Design review of a nanobody against a Halostagnicola output domain protein

The target was the halobacterial output domain-containing protein from Halostagnicola: MDLIRSNELTESHCIWDLIDAIAEVKEVEPSQLPPIYDTIDPEPIAALINDSGTDFELTFEYEDLQIRITPDRYQISADGEIATESDW

The starting nanobody, numbered sequentially along its chain, was: QVKLQESGGGLVQPGESLTLSCAVSVRLDMIKDAGWYRQAPGKQREMVASINFLGRTDYLDSVKGRFTVSRDNTKNTVKLQMNSLKPEDTAIYYCNAVQYVRRIDYEYWGQGTQVTVSS

Co-folded model of the target and the binder:
Amino acid sequence: MDLIRSNELTESHCIWDLIDAIAEVKEVEPSQLPPIYDTIDPEPIAALINDSGTDFELTFEYEDLQIRITPDRYQISADGEIATESDW
Amino acid sequence: QVKLQESGGGLVQPGESLTLSCAVSVRLDMIKDAGWYRQAPGKQREMVASINFLGRTDYLDSVKGRFTVSRDNTKNTVKLQMNSLKPEDTAIYYCNAVQYVRRIDYEYWGQGTQVTVSS
Repeated sequence: MDLIRSNELTESHCIWDLIDAIAEVKEVEPSQLPPIYDTIDPEPIAALINDSGTDFELTFEYEDLQIRITPDRYQISADGEIATESDW
Repeated sequence: QVKLQESGGGLVQPGESLTLSCAVSVRLDMIKDAGWYRQAPGKQREMVASINFLGRTDYLDSVKGRFTVSRDNTKNTVKLQMNSLKPEDTAIYYCNAVQYVRRIDYEYWGQGTQVTVSS
């Protein structure tokens, strides 16, 4: 029924895992965060993470946090200190 | 809970067009995947069109080039533009959405809207 959709969902989870981590740092539900799309376009990021041949590093600010993303992991910093980081 | 409400179905002649709309009760940036399924009498429900949070679309082969799925973030709706309708497109069309929260997919369905293309 949903084999193609299921495969696509698995490959796309990284951005949603990042959103969940941000919500945890801010101590809110994900629905209480402003749309991340207003700050940065997640489509190129998801494509780069899912295309395992490309090395990159991206940093941006969101909700007074500094977000650092590489192919293998993310890092969230608050007030100059690492609040959380994890492999994808 | 995500609630989905379809509208825009009806009776049309072959070759005509319809636009289906699905009102979504949460912000569309909370929706990982959305789409349209259809079920004709005596047949299994089949995926017609899907759109993910990245804007990537996929279509059933028999509707490619005739149907277009899209999201309207300002109206909080998912739409299906159906052009060049054929009697074979007659079915109940269901809106579907998936929300991913804390590693769990939550799938939601609307009640459906009837599309009838007369022969």

Every structure and binding outcome here was computed, and none was measured.

Our model estimated that K32H/R102F/R103P diminished binding relative to the starting design, the first incumbent. Binder Lys32 had lain against target His13 and Trp16, and binder Arg102 had formed a salt bridge with target Glu29. The variant could not be placed reliably. Removing three positive charges may have suited this acidic target poorly.

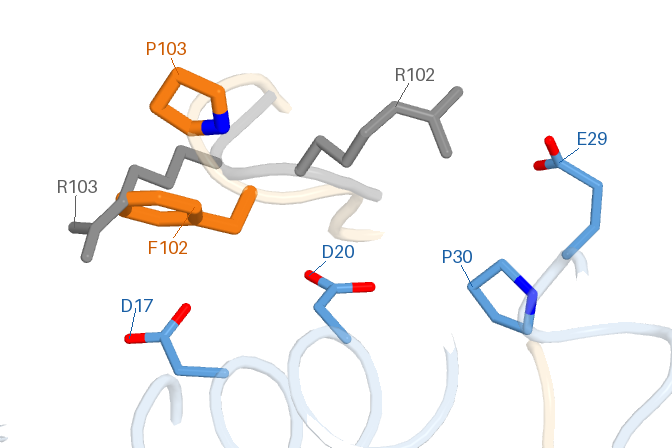
R102F/R103P overlaid on the incumbent's pose near target Asp17, Asp20, Glu29 and Pro30, with old side chains gray, new ones orange and target residues blue. These views use one predicted model apiece and draw its polar contacts as dashes; the description keeps to bonds found in a majority of the models.

With D29K/M30V/R102H in place, the binder was predicted to underperform the incumbent. In CDR1, Asp29 had rested on target Pro35 and Tyr37, and Met30 on target Pro30 and Ser31. No dependable pose emerged, but valine plausibly lacked methionine's reach, and histidine was an unlikely substitute in the Arg102 salt bridge.

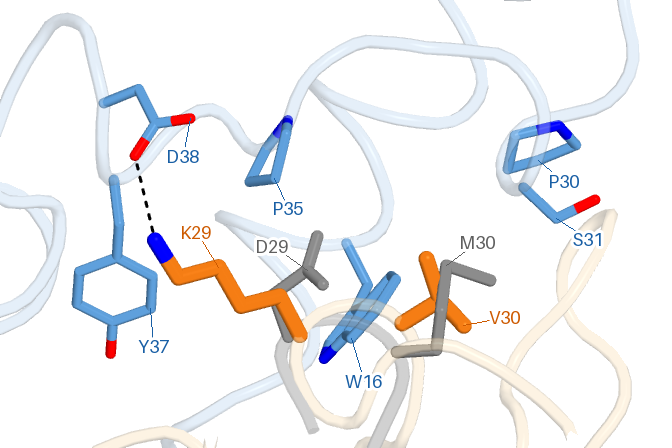
D29K/M30V beside target Trp16, Pro30, Ser31, Pro35, Tyr37 and Asp38.

The binder was changed by R27N/F53Q/R56N, and predicted binding was impaired. Its Arg27 had hydrogen-bonded to the backbone of target Leu33, while its Phe53 had covered Ile15 and Trp16 on a target helix. The new contacts were uncertain, though polar glutamine seemed a poor partner for that hydrophobic patch.

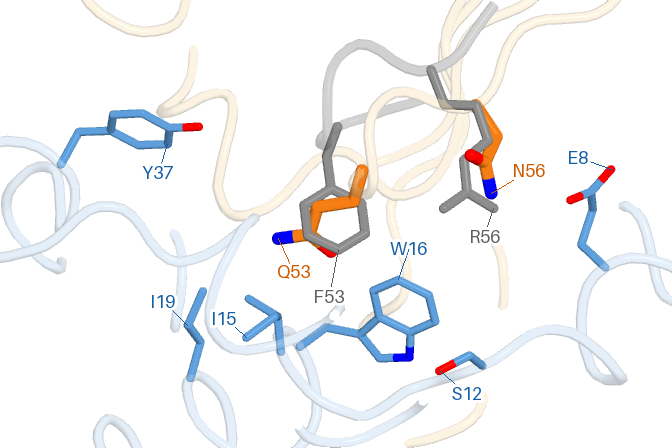
F53Q/R56N with target Glu8, Ser12, Ile15, Trp16, Ile19 and Tyr37.

Given L54V/D105L/E107L, modelled binding dropped. Binder Leu54 had contacted target Pro42, Glu43 and Ala46, and binder Glu107 had paired with target Arg5. Shortening the first side chain or removing the second's charge could explain why the variant found no convincing position.

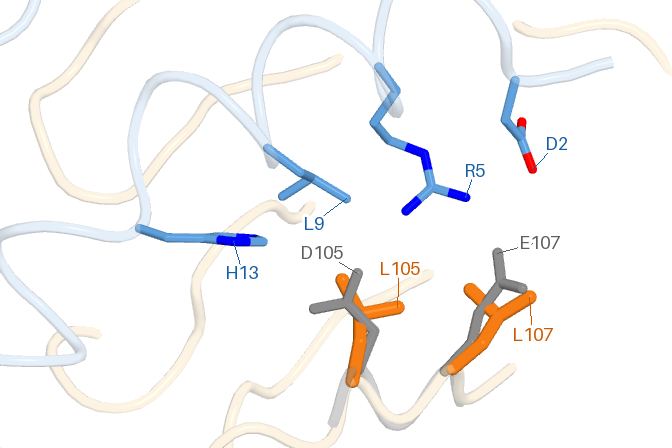
D105L/E107L superimposed on the incumbent's pose, with target Asp2, Arg5, Leu9 and His13.

The model estimated that M30G/V101L/R102H weakened binding. Binder Val101 had only grazed target Asp20, so the likelier costs were the binder's Met30 packing and its Arg102 salt bridge. Without a trustworthy complex, these remained possibilities.

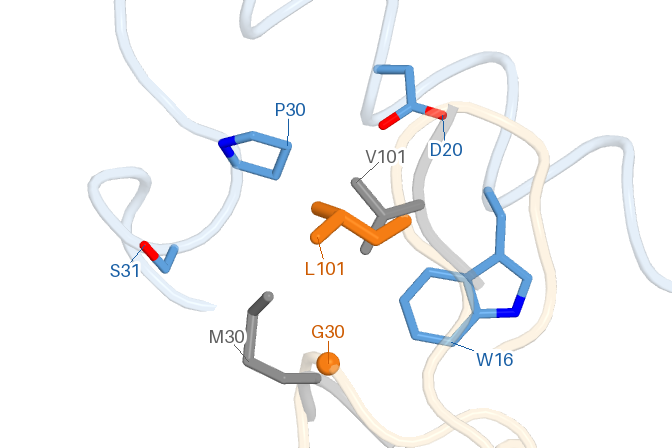
M30G/V101L laid onto the incumbent's pose beside target Trp16, Asp20, Pro30 and Ser31.

Carrying I31L/N52D/R103Y, the binder fell short of the incumbent in the predictions. Its Ile31 had brushed target Trp16, its Arg103 had brushed target Asp17 and Asp20, and its Asn52 had no consistent partner. These faint contacts did not explain the result, and the variant's placement was unresolved.

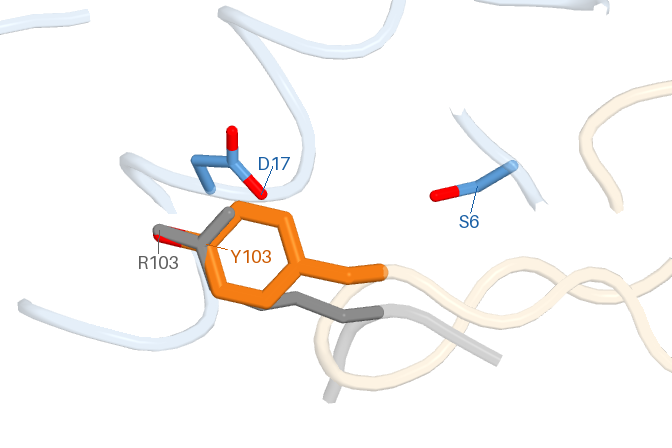
R103Y with target Ser6 and Asp17.

The next variant introduced D29F/Y100T/D105L, and computed binding suffered. In CDR3, Tyr100 had lain across target His13 and Trp16 and hydrogen-bonded to target Asp17. Threonine was probably too short to do the same, although the pose was uncertain and the other edits may have contributed.

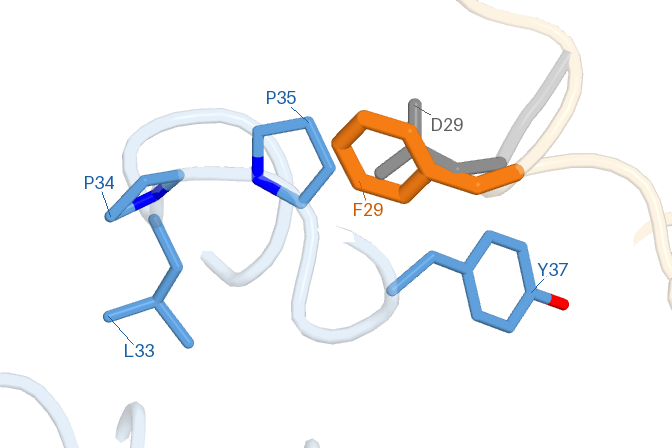
D29F overlaid on the incumbent's pose near target Leu33, Pro34, Pro35 and Tyr37.

Given K32I/N52S/E107D, predicted binding rose sharply. Binder Ile32 gave up lysine's hydrogen bond to target His13 and contact with Trp16, settling against target Leu9, Ser12 and His13. A hydrophobic side chain may have fitted better beside that leucine. Binder Ser52 only skimmed target Ser12, and the shorter Asp107 kept the bridge to target Arg5. Elsewhere, binder Met30 reached target Trp16, and binder Phe53 added target Ile19 and Pro42. No single edit could be credited, and all three passed into the new incumbent.

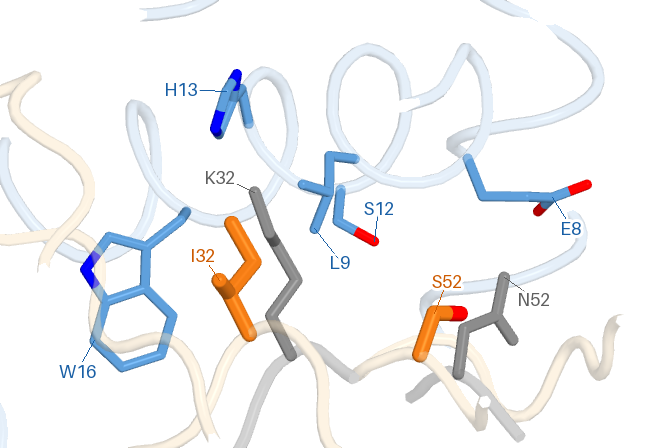
K32I/N52S among target Glu8, Leu9, Ser12, His13 and Trp16.

Our model estimated that F53L/Y100R/Y106E boosted binding. Binder Arg100 preserved tyrosine's packing on target His13 and Trp16, added a hydrogen bond to His13 and formed a salt bridge with target Asp17. Arginine apparently supplied both a broad packing surface and a complementary charge. Binder Leu53 retained only target Ile15 among phenylalanine's partners, and position 106 made no stable contact before or after. The binder's Asp33 and framework Tyr37 also engaged target Arg5. This variant became the incumbent.

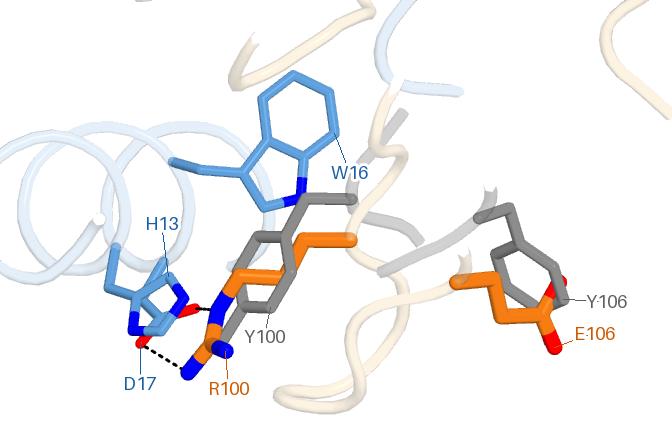
Y100R/Y106E with target His13, Trp16 and Asp17.

With S50F/R100F/R103K in place, the binder was predicted to trail the incumbent by a wide margin. Its Phe100 still covered target His13 and Trp16 but lost arginine's side-chain hydrogen bond and salt bridge. Binder Lys103 kept a bridge to target Asp17, without the hydrogen bonds that Arg103 by then made to target Ser86 and Asp87. Binder Phe50 traded a hydrogen bond to target Asn7 for packing on Arg5 and Glu8. Packing seemingly could not repay these polar losses.

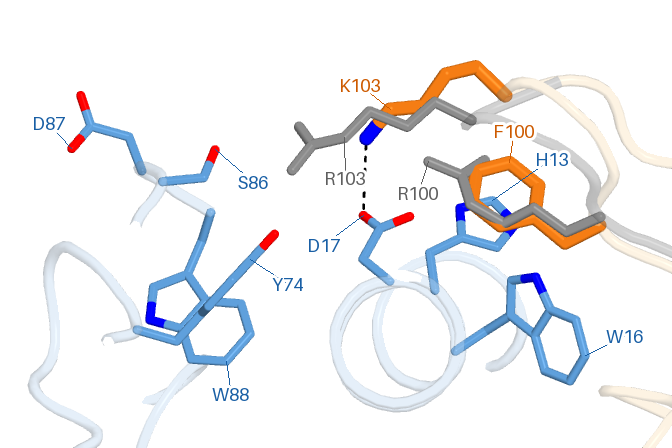
R100F/R103K beside target His13, Trp16, Asp17, Ser86 and Asp87.

The binder was changed by D58Q/R100G/R103T, and a large predicted impairment followed. Its Asp58 had touched target Asn7, and both arginines had paired with target Asp17. No reliable complex was obtained, but stripping that acid of both partners was a plausible cause.

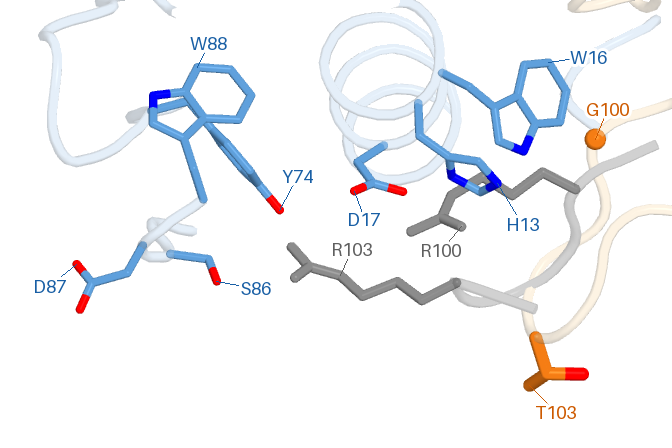
R100G/R103T near target His13, Trp16, Asp17, Ser86 and Asp87.

Given S52G/T57P/I104T, modelled binding rose. Binder Gly52 made a backbone hydrogen bond with target Glu8, while positions 57 and 104 had no lasting contacts before or after. Binder Ser50 switched its hydrogen bond from target Asn7 to Ser6, and binder Leu53 gained target Trp16, although binder Asp33 lost its bridge to target Arg5. Glycine and proline may have reshaped CDR2 to fit the target helix more closely. All three edits were carried forward.

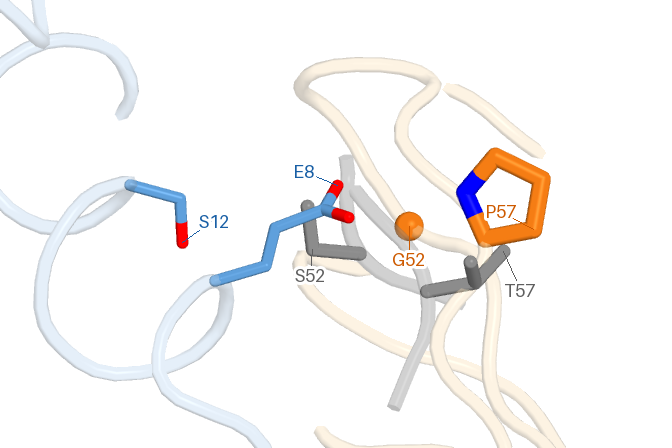
S52G/T57P with target Glu8 and Ser12.

The model estimated that M30H/L54I/R102W greatly diminished binding. Binder Leu54 had nestled among target Glu8, Glu11, Ser12, Pro42, Glu43 and Ala46, and binder Met30 had spanned target Trp16, Pro30 and Ser31. Binder Arg102 was by then marginal to the interface. The variant had no clear pose, but isoleucine's different branching, histidine's rigid ring or tryptophan's bulk could each have spoiled the fit.

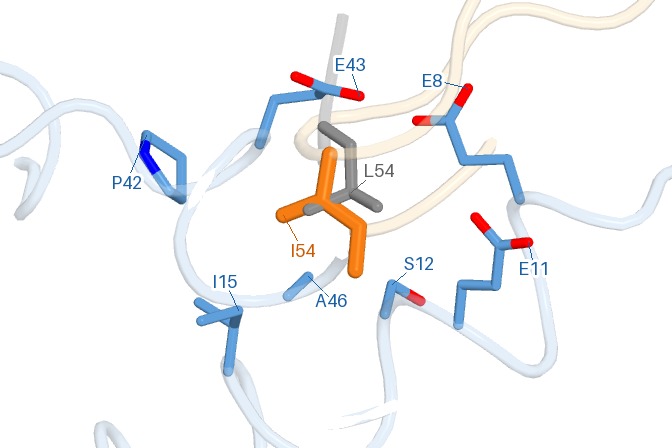
L54I superimposed on the incumbent's pose among target Glu8, Glu11, Ser12, Ile15, Pro42, Glu43 and Ala46.

With S50N/R100F/D107E, the binder was expected to perform far below the incumbent. Its Asn50 lost serine's hydrogen bond to target Ser6, while its Glu107 still paired with target Arg5. Binder Phe100 again kept its packing but forfeited polar bonds to target His13 and Asp17, and this time the backbone bond to Trp16. The repetition suggested that arginine mattered here, without isolating it.

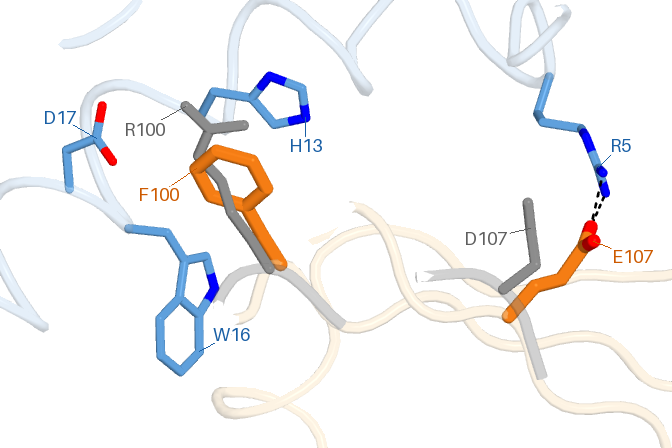
R100F/D107E with target Arg5, His13, Trp16 and Asp17.

Another variant introduced I32L/S50Q/R100K, and computed binding was severely impaired. Binder Ile32 had rested against target Leu9 and Trp16, and binder Ser50 had bonded to target Ser6. Hydrophobicity at 32 and charge at 100 were conserved, so shape or hydrogen-bond geometry at any of the three sites may have mattered. The structure was too uncertain to tell.

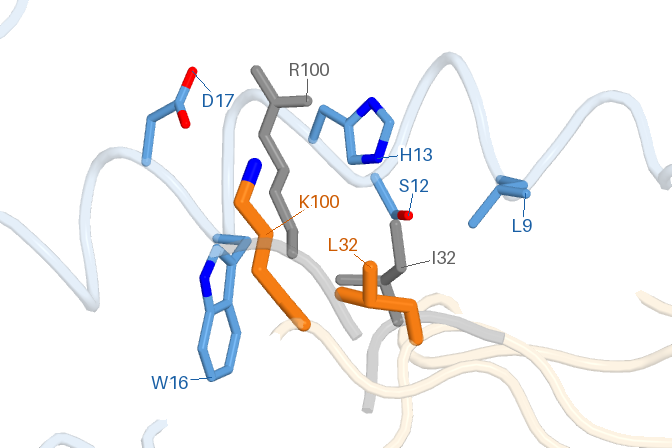
I32L/R100K near target Leu9, Ser12, His13, Trp16 and Asp17.

Given D33T/L53P/D107I, predicted binding dropped steeply. Binder Asp33 had touched target Leu9 while sitting near the like-charged Glu8. Any relief from removing that charge was apparently outweighed. Proline could have disrupted binder Leu53's backbone bond to target Glu8, and isoleucine could not replace binder Asp107's bridge to target Arg5. No credible pose was available to separate these effects.

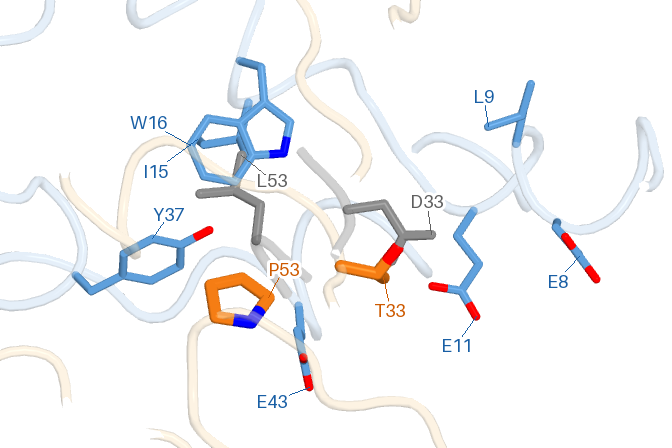
D33T/L53P with target Glu8, Leu9, Glu11, Ile15, Trp16, Tyr37 and Glu43.

The best design combined K32I/N52G/F53L/T57P/Y100R/I104T/Y106E/E107D and was predicted, with a confidently modelled interface, to bind far better than the start: QVKLQESGGGLVQPGESLTLSCAVSVRLDMIIDAGWYRQAPGKQREMVASIGLLGRPDYLDSVKGRFTVSRDNTKNTVKLQMNSLKPEDTAIYYCNAVQRVRRTDEDYWGQGTQVTVSS

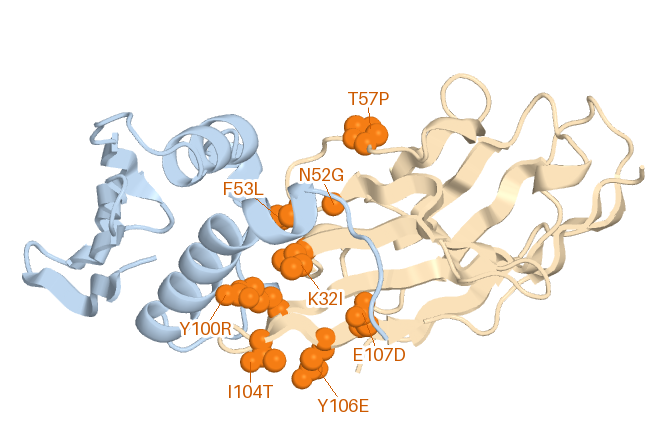
The final complex, with the target pale blue, the binder pale orange and side chains differing from the start as orange spheres.

Overall, the predictions favored a binder that covered the target's Leu9, Ile15 and Trp16 with hydrophobic side chains, here Met30, Ile32 and Leu53, and fitted Leu54 against target Pro42 and Ala46. Around that patch they favored complementary charges: binder Arg100 and Arg103 at target Asp17, binder Arg56 at target Glu11 and Glu43, and an acid at binder position 107 facing target Arg5. The preferred CDR2 had a small Ser50 bonding to target Ser6, and backbone hydrogen bonds from Gly52 through Arg56 to target Glu8.

The predictions disfavored variants that replaced Arg100 with phenylalanine, lysine or glycine, removed the acid at 107, enlarged Ser50, put glutamine or proline at 53, or altered Met30 or Leu54. Because every edit came with others, these preferences were inferred from combinations.